# A minibinder for bacterial acyl carrier protein, step by step

The target is bacterial acyl carrier protein: MDRNEIFEKVKKVFVEEFELDGNQIKKESHIFEELGLDSLDSVDLIVALEKEFNFKIDRAKDGPVITQIRTIEDILNYIESKKQSL

The starting binder is: SPPPTKAEVIEAIGIAFFYILHYIKDVLREEYAAAGLSEEASLAALQEAKEVLRGIRRREEQEVIEAYGEEEQ

Folding the sequences together gives this model.
Amino acid sequence: MDRNEIFEKVKKVFVEEFELDGNQIKKESHIFEELGLDSLDSVDLIVALEKEFNFKIDRAKDGPVITQIRTIEDILNYIESKKQSL
Amino acid sequence: SPPPTKAEVIEAIGIAFFYILHYIKDVLREEYAAAGLSEEASLAALQEAKEVLRGIRRREEQEVIEAYGEEEQ
Repeated sequence: MDRNEIFEKVKKVFVEEFELDGNQIKKESHIFEELGLDSLDSVDLIVALEKEFNFKIDRAKDGPVITQIRTIEDILNYIESKKQSL
Repeated sequence: SPPPTKAEVIEAIGIAFFYILHYIKDVLREEYAAAGLSEEASLAALQEAKEVLRGIRRREEQEVIEAYGEEEQ
């Protein structure tokens, strides 16, 4: 699955889960400051991403990386890393 | 070392609540599965926990805002 396919699926998650306008979502978009999510919405996002990409996030292992995610591009990088470790 | 800014403290609060809620999600999933209850039930319980935590976080953030006042940029 290439990066553009990952991006379109991530955009779908944001549109459907948080009722955002797909036009607002760019790779450089800041999730909290620009897209309006808060720290507790990030758990809902994680649940939706687990379903979309069919993987499970390991809080103990992945928690530090996840707390440093700030942009859509950071999400893409994270998903690529999870797909490769399969 | 210099004290943290208002923005840094609010960010740290957000990170703490992220870890707390994520931990609760894992516990609920495990406990509900062990009890033979559905994943959907565990997620519903998680939404209840999320709302409680949202209120607490807002109170903590408000206390930070008041402590720093209007002097932050």

Nothing here is measured: every structure and every effect on binding is a model's prediction.

## Charged contacts and their neighbours

Step 1. Is p.Lys50His/p.Arg57Ser a help, a hindrance or neither for binding?

Result: A predicted hindrance. On the binder's second helix, Lys50 forms salt bridges with target Asp41 and Asp44, and Arg57 with target Asp38. The variant cannot be placed reliably, perhaps because it offers these aspartates less positive charge. The starting binder remains the template, the best design so far, on which each step builds.

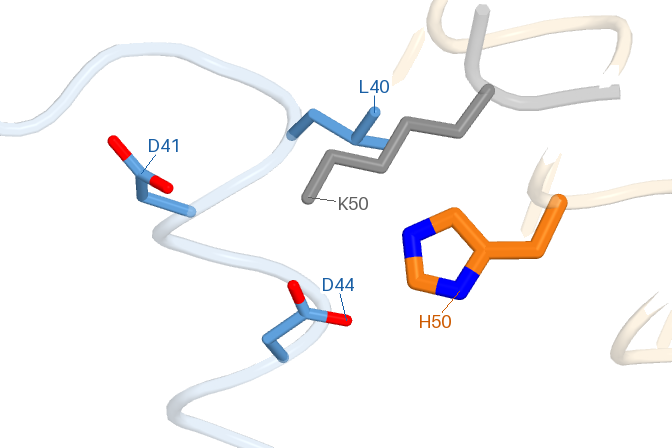
The p.Lys50His substitution, old side chain gray and new orange, with target Leu40, Asp41 and Asp44 in blue. Here and below, any dashes link polar atoms that lie close in one sampled model; the discussion ignores those that don't recur across predictions.

Step 2. How would p.Lys25Phe/p.Arg57Lys change the interaction?

Result: It is predicted to strengthen it greatly, and the variant becomes the template. On the binder's first helix, Lys25 lies against target Val43, whereas Phe25 meets target Val47 and Arg59. Binder Lys57 still touches target Leu40 but loses arginine's bonds to target Asp38 and Ser39. A nonpolar residue plausibly suits the valines better, though neither substitution is tested alone.

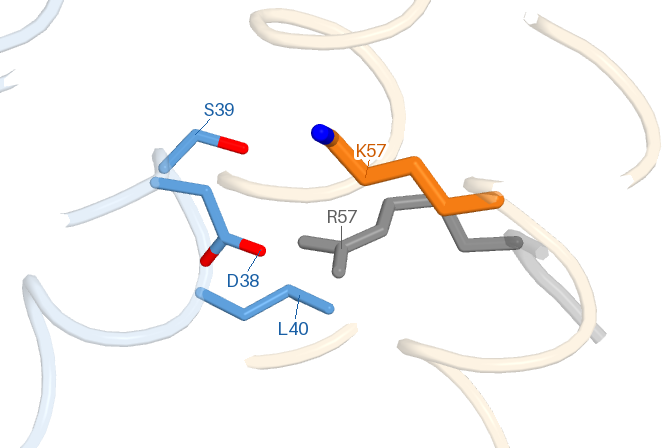
The p.Arg57Lys substitution beside target Asp38, Ser39 and Leu40.

Step 3. Is the p.Asp26Asn variant worse at binding than the template?

Result: Yes, it is predicted to be worse. Asp26, on the binder's first helix, forms a salt bridge with target Arg59. Asparagine, similar in size but neutral, only rests against that arginine, which suggests that the charge matters.

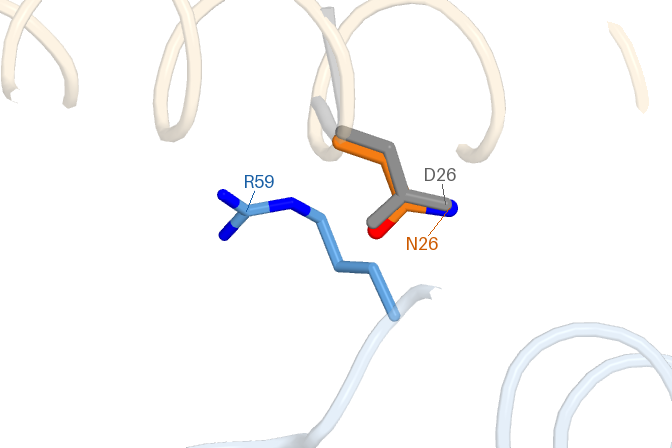
The p.Asp26Asn substitution at target Arg59, with the old binder laid onto the new pose.

Step 4. What does p.Tyr19Phe do to the bound state?

Result: The modelled bound state is destabilised. The binder's first-helix Tyr19 touches target Gly63 and Thr67; without the hydroxyl, only the Thr67 contact remains. Binder Glu11 also loses its salt bridge to target Arg70, so the cost may reflect a shifted fit in this particular template.

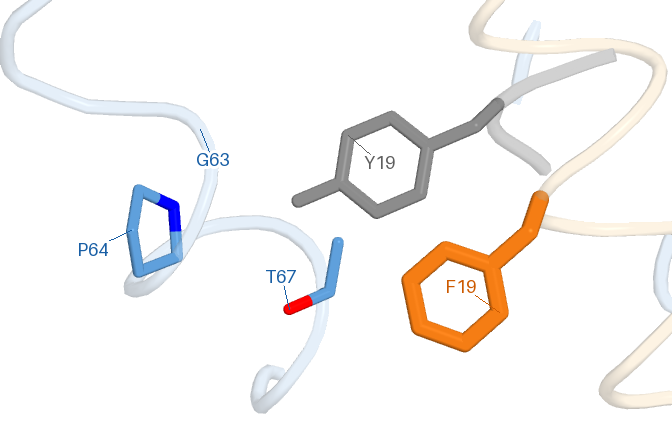
The p.Tyr19Phe substitution near target Gly63, Pro64 and Thr67.

## The nonpolar surface and the region around target Leu40

Step 5. Does p.Phe18Arg/p.Leu46Ala damage the interface?

Result: Yes, predicted binding suffers badly, and no dependable complex emerges. In the template, the binder's first-helix Phe18 sits against target Ser42, Ile66 and Thr67, and its second-helix Leu46 against target Val43. Burying a charge, shortening the leucine or both could be responsible.

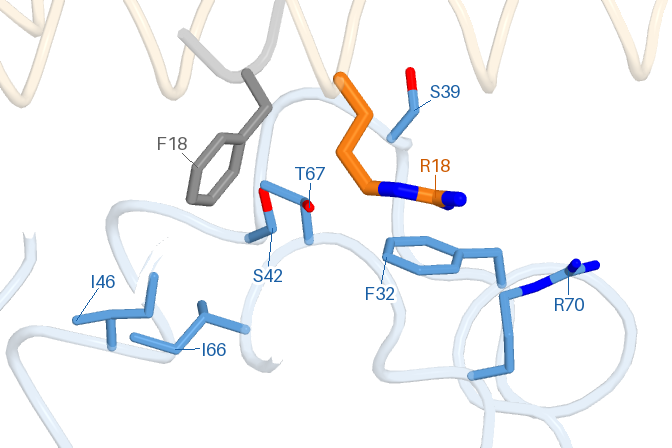
The p.Phe18Arg substitution among target Ser42, Ile46, Ile66 and Thr67.

Step 6. What is your verdict on p.Leu53Arg/p.Arg58Glu: help, hindrance or neither?

Result: A large predicted hindrance, leaving the binder's placement uncertain. On its second helix, Leu53 covers target Leu40, while Arg58 only grazes target Asp38. The substitutions would put a charge beside a nonpolar side chain and an acid near an acid, both plausibly unfavorable.

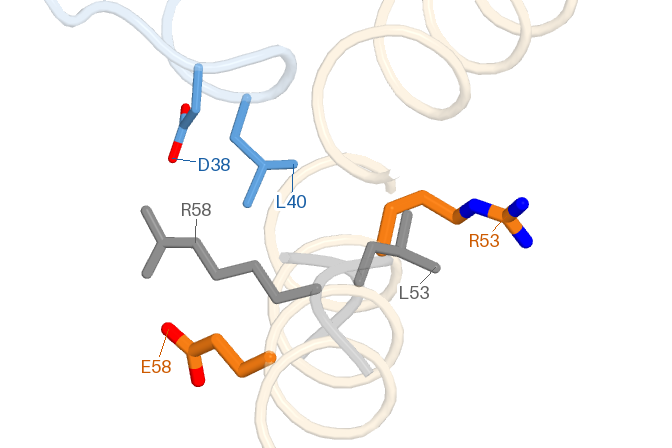
The p.Leu53Arg/p.Arg58Glu pair with target Asp38 and Leu40.

Step 7. How would p.Glu11Arg/p.Lys50Ala alter the interaction with the target?

Result: It is expected to weaken it sharply. Binder Glu11 pairs with target Arg70, and binder Lys50 with target Asp44. The variant has no trustworthy bound structure, but reversing one charge and deleting the other would presumably cost each helix a salt bridge.

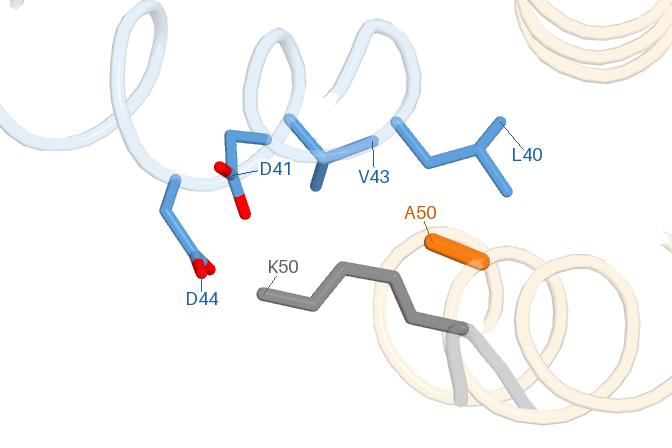
The p.Lys50Ala substitution facing target Leu40, Asp41, Val43 and Asp44.

Step 8. Does the p.His22Trp variant bind less well than the template?

Result: No, it is predicted to bind better, and it becomes the template. The binder's first-helix His22 hydrogen-bonds to target Ser42 and Arg59. Tryptophan gives up those bonds but spreads across target Ile46, Ile57, Asp58, Arg59, Gly63 and Ile66, while binder Phe18 gains contact with target Ser39, Val43 and Ile46. The larger ring seems to fill this isoleucine-rich surface well enough to outweigh the lost bonds.

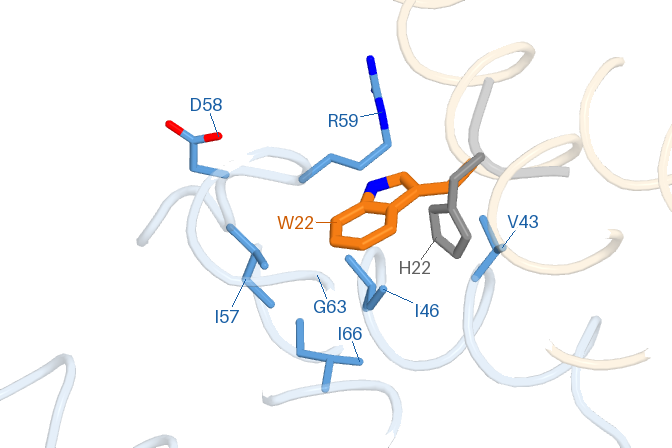
The p.His22Trp substitution among target Ile46, Ile57, Arg59 and Ile66.

Step 9. How would you describe the impact of p.Phe18Leu/p.Lys50Phe on the bound state?

Result: The computed bound state is strongly destabilised, with no clear docking arrangement. Leucine may be too small to replace binder Phe18 against target Val43, Ile46 and Ile66, and phenylalanine cannot reproduce binder Lys50's salt bridges. Their separate costs are unknown.

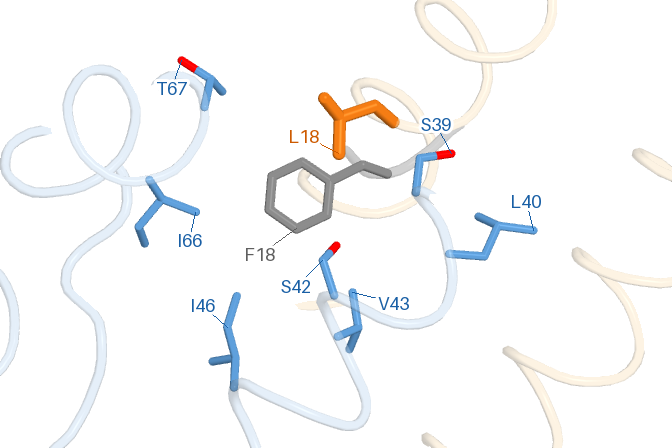
The p.Phe18Leu substitution beside target Val43, Ile46 and Ile66.

Step 10. Can you tell whether p.Phe18His/p.Arg54Tyr harms the interface?

Result: Yes, modelled binding suffers severely, and the binder finds no convincing position. Its second-helix Arg54 normally bridges target Asp38 and Asp41. Tyrosine removes that charge, while histidine brings polarity to the largely nonpolar surface under binder Phe18. Either could explain the loss.

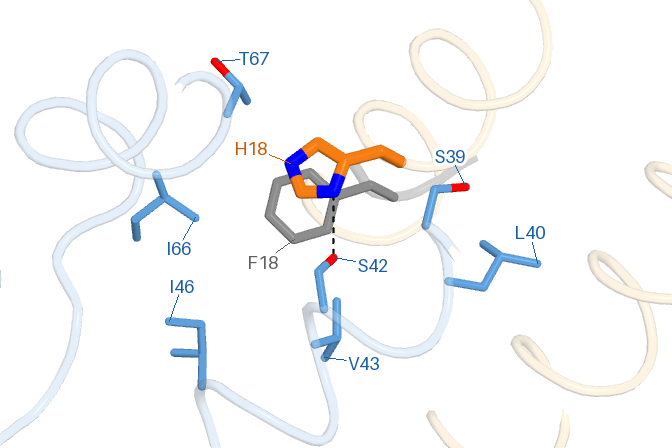
The p.Phe18His substitution near target Ser39, Val43, Ile46 and Ile66.

## Along the first helix

Step 11. Does p.Tyr19Phe/p.Phe25Leu help binding, hinder it or do neither?

Result: It is predicted to help, and both substitutions enter the template. Binder Phe19 keeps contact with target Gly63 and Thr67 but loses tyrosine's hydrogen bond to the Gly63 backbone and its contact with target Arg59. Binder Leu25 reaches target Val43 as well as Val47, suggesting a closer fit than phenylalanine's. Although p.Tyr19Phe fares worse in step 4, the template has since gained Trp22, so leucine cannot take sole credit.

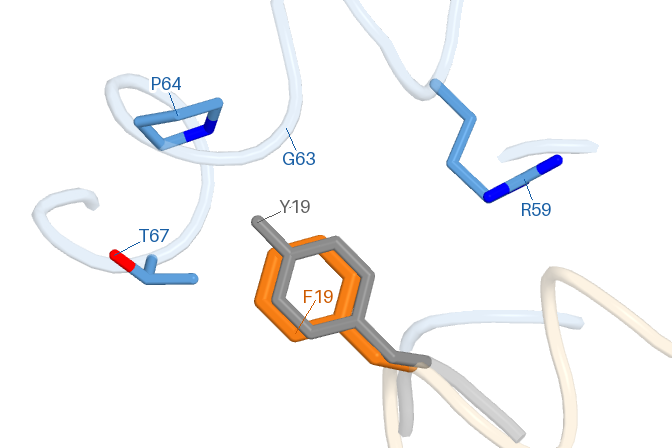
The p.Tyr19Phe substitution with target Arg59, Gly63, Pro64 and Thr67.

Step 12. How would p.Tyr23Ala/p.Arg29Lys affect the interaction?

Result: The prediction shows little change, so the template stays. Binder Tyr23 leans on target Arg59, which alanine hardly reaches. Binder Lys29 loses arginine's salt bridge to target Glu50 and remains near the like charge of target Lys56. The lost contacts appear dispensable.

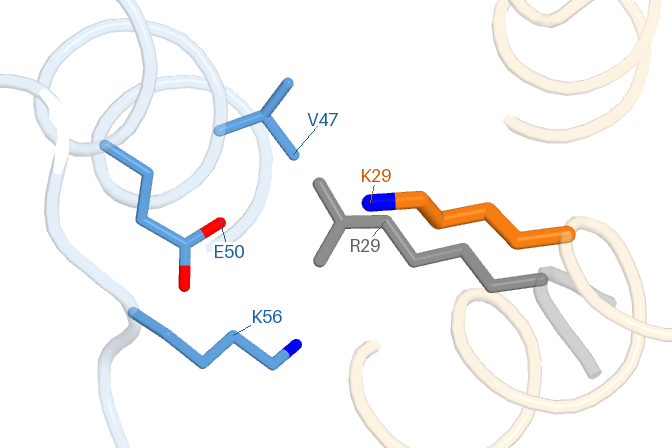
The p.Arg29Lys substitution near target Val47, Glu50 and Lys56.

Step 13. Is p.Phe18Thr/p.Arg29Asn worse for binding than the template?

Result: Yes, far worse in the prediction. Binder Thr18 hydrogen-bonds to the backbone of target Ser39 but loses the ring's broad packing, and binder Asn29 makes no lasting contact. Since step 12 tolerates losing the bridge to target Glu50, the missing ring is the likelier cause.

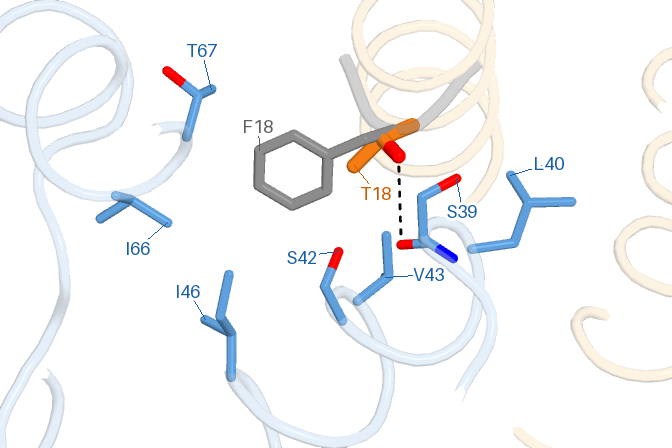
The p.Phe18Thr substitution among target Ser39, Val43, Ile46 and Ile66.

Step 14. What is the impact of p.Trp22Gln/p.Lys50Tyr on the bound state?

Result: The modelled bound state is greatly destabilised, and its geometry is unresolved. Glutamine probably cannot cover the target's isoleucines as binder Trp22 does, and tyrosine lacks the charge that binder Lys50 offers target Asp41 and Asp44.

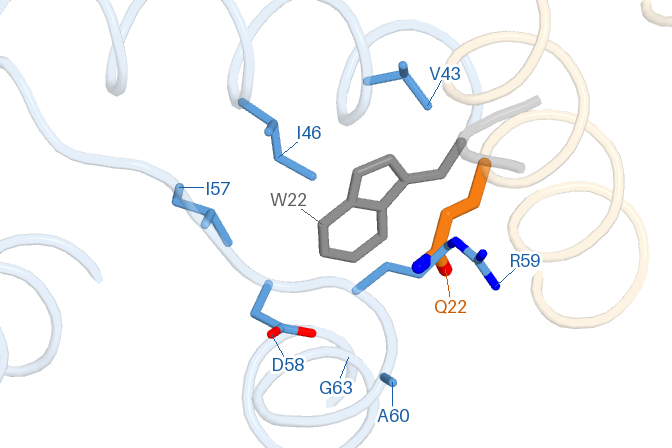
The p.Trp22Gln substitution, laid onto the earlier design's pose, with target Ile46, Ile57 and Arg59.

## The margins and the centre

Step 15. Would p.Glu8Gln damage the interface?

Result: No, predicted binding holds, and the template is unchanged. Neither side chain at this first-helix position touches the target consistently, which probably explains why removing the charge matters little.

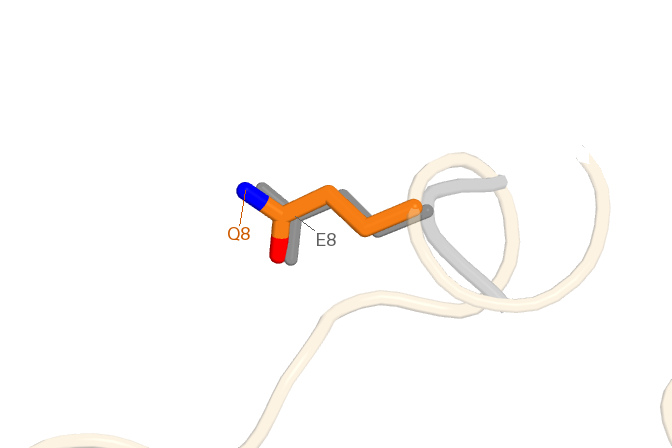
The p.Glu8Gln substitution, with no target residue close enough to draw.

Step 16. Would you call p.Phe18Gln/p.Trp22Tyr a help, a hindrance or neither?

Result: A major predicted hindrance. Binder Gln18 hydrogen-bonds to target Ser39 and Ser42 but leaves target Val43, Ile46 and Ile66. Binder Tyr22 keeps the target's isoleucines and gains its Val43, but loses its Asp58 and Gly63. New polar bonds apparently fail to repay the lost packing.

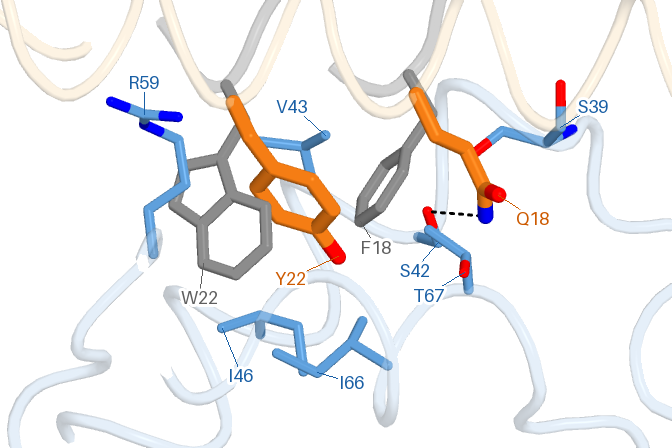
The p.Phe18Gln/p.Trp22Tyr pair with target Ser39, Ser42, Ile46 and Ile66.

Step 17. How would p.Glu60Leu change the interaction?

Result: The computed interaction is about the same, and the template stays. Neither residue at this second-helix position makes a steady target contact, so the added nonpolar surface seems to have nothing to cover.

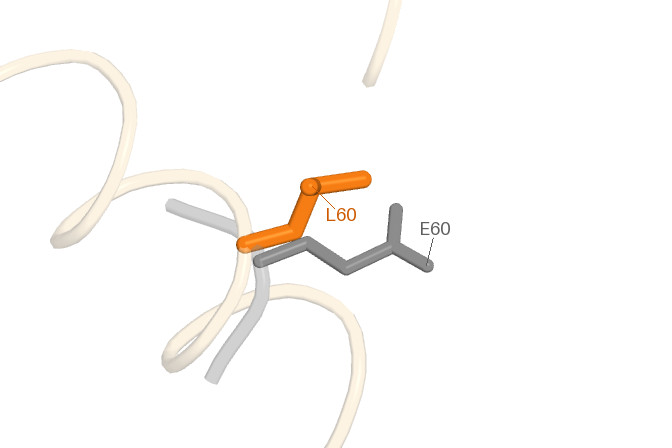
The p.Glu60Leu substitution, with no target residue near enough to show.

Step 18. Is the p.Phe19Tyr/p.Gln47His variant a poorer binder than the template?

Result: No, they are predicted to be comparable, and the template is kept. Binder Tyr19 regains its hydrogen bond to the backbone of target Gly63, while the binder's second-helix His47 loses glutamine's bond to target Asp44. The effects may cancel, or both may be small.

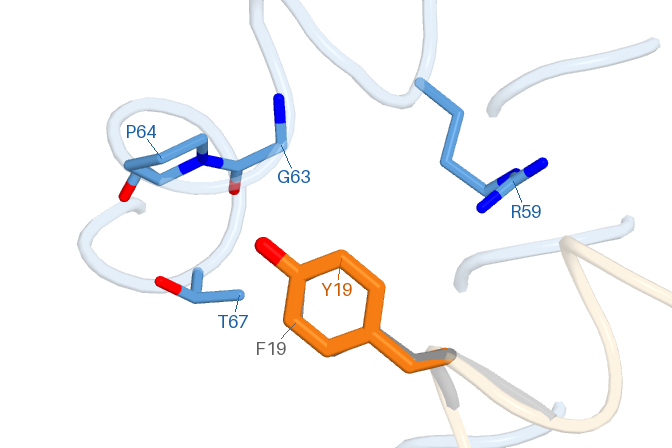
The p.Phe19Tyr substitution beside target Arg59, Gly63, Pro64 and Thr67.

## The whole interface

The best design comes from step 11, carries p.Tyr19Phe/p.His22Trp/p.Lys25Leu/p.Arg57Lys and is predicted to bind far better than the start.

Its sequence is: SPPPTKAEVIEAIGIAFFFILWYILDVLREEYAAAGLSEEASLAALQEAKEVLRGIKRREEQEVIEAYGEEEQ

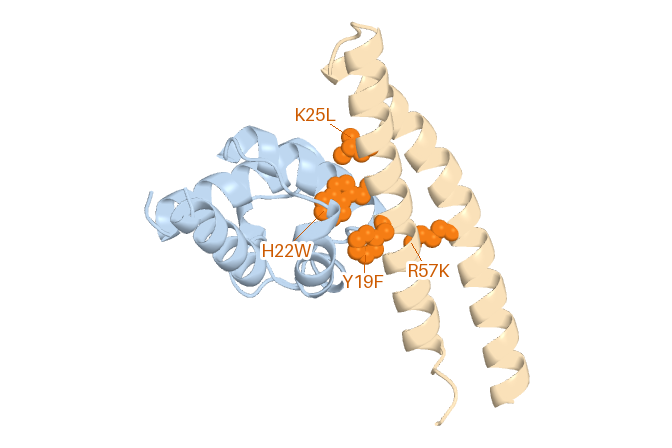
The final complex, target pale blue and binder pale orange, with side chains that differ from the start as orange spheres.

The predictions favor large aromatic residues on the binder's first helix, Phe18 and Trp22, covering the surface around target Ile46 and Ile66. Trp22's benefit is shown by a single substitution. Phe18 is only replaced alongside another residue, but every such variant fares far worse. Nearby, binder position 25 appears to suit a nonpolar side chain against target Val43 and Val47, and binder position 19 takes phenylalanine or tyrosine depending on context.

Around this core, the predictions favor complementary charges. The clearest case is binder Asp26 against target Arg59. Paired substitutions also support binder Glu11 against target Arg70, binder Lys50 and Arg54 against the target's Asp38, Asp41 and Asp44 cluster, and binder Leu53 over target Leu40.

They argue against smaller or more polar side chains at binder positions 18 and 22, and against removing those matched charges. The substitutions tried at binder positions 8, 23 and 60 bring no predicted gain.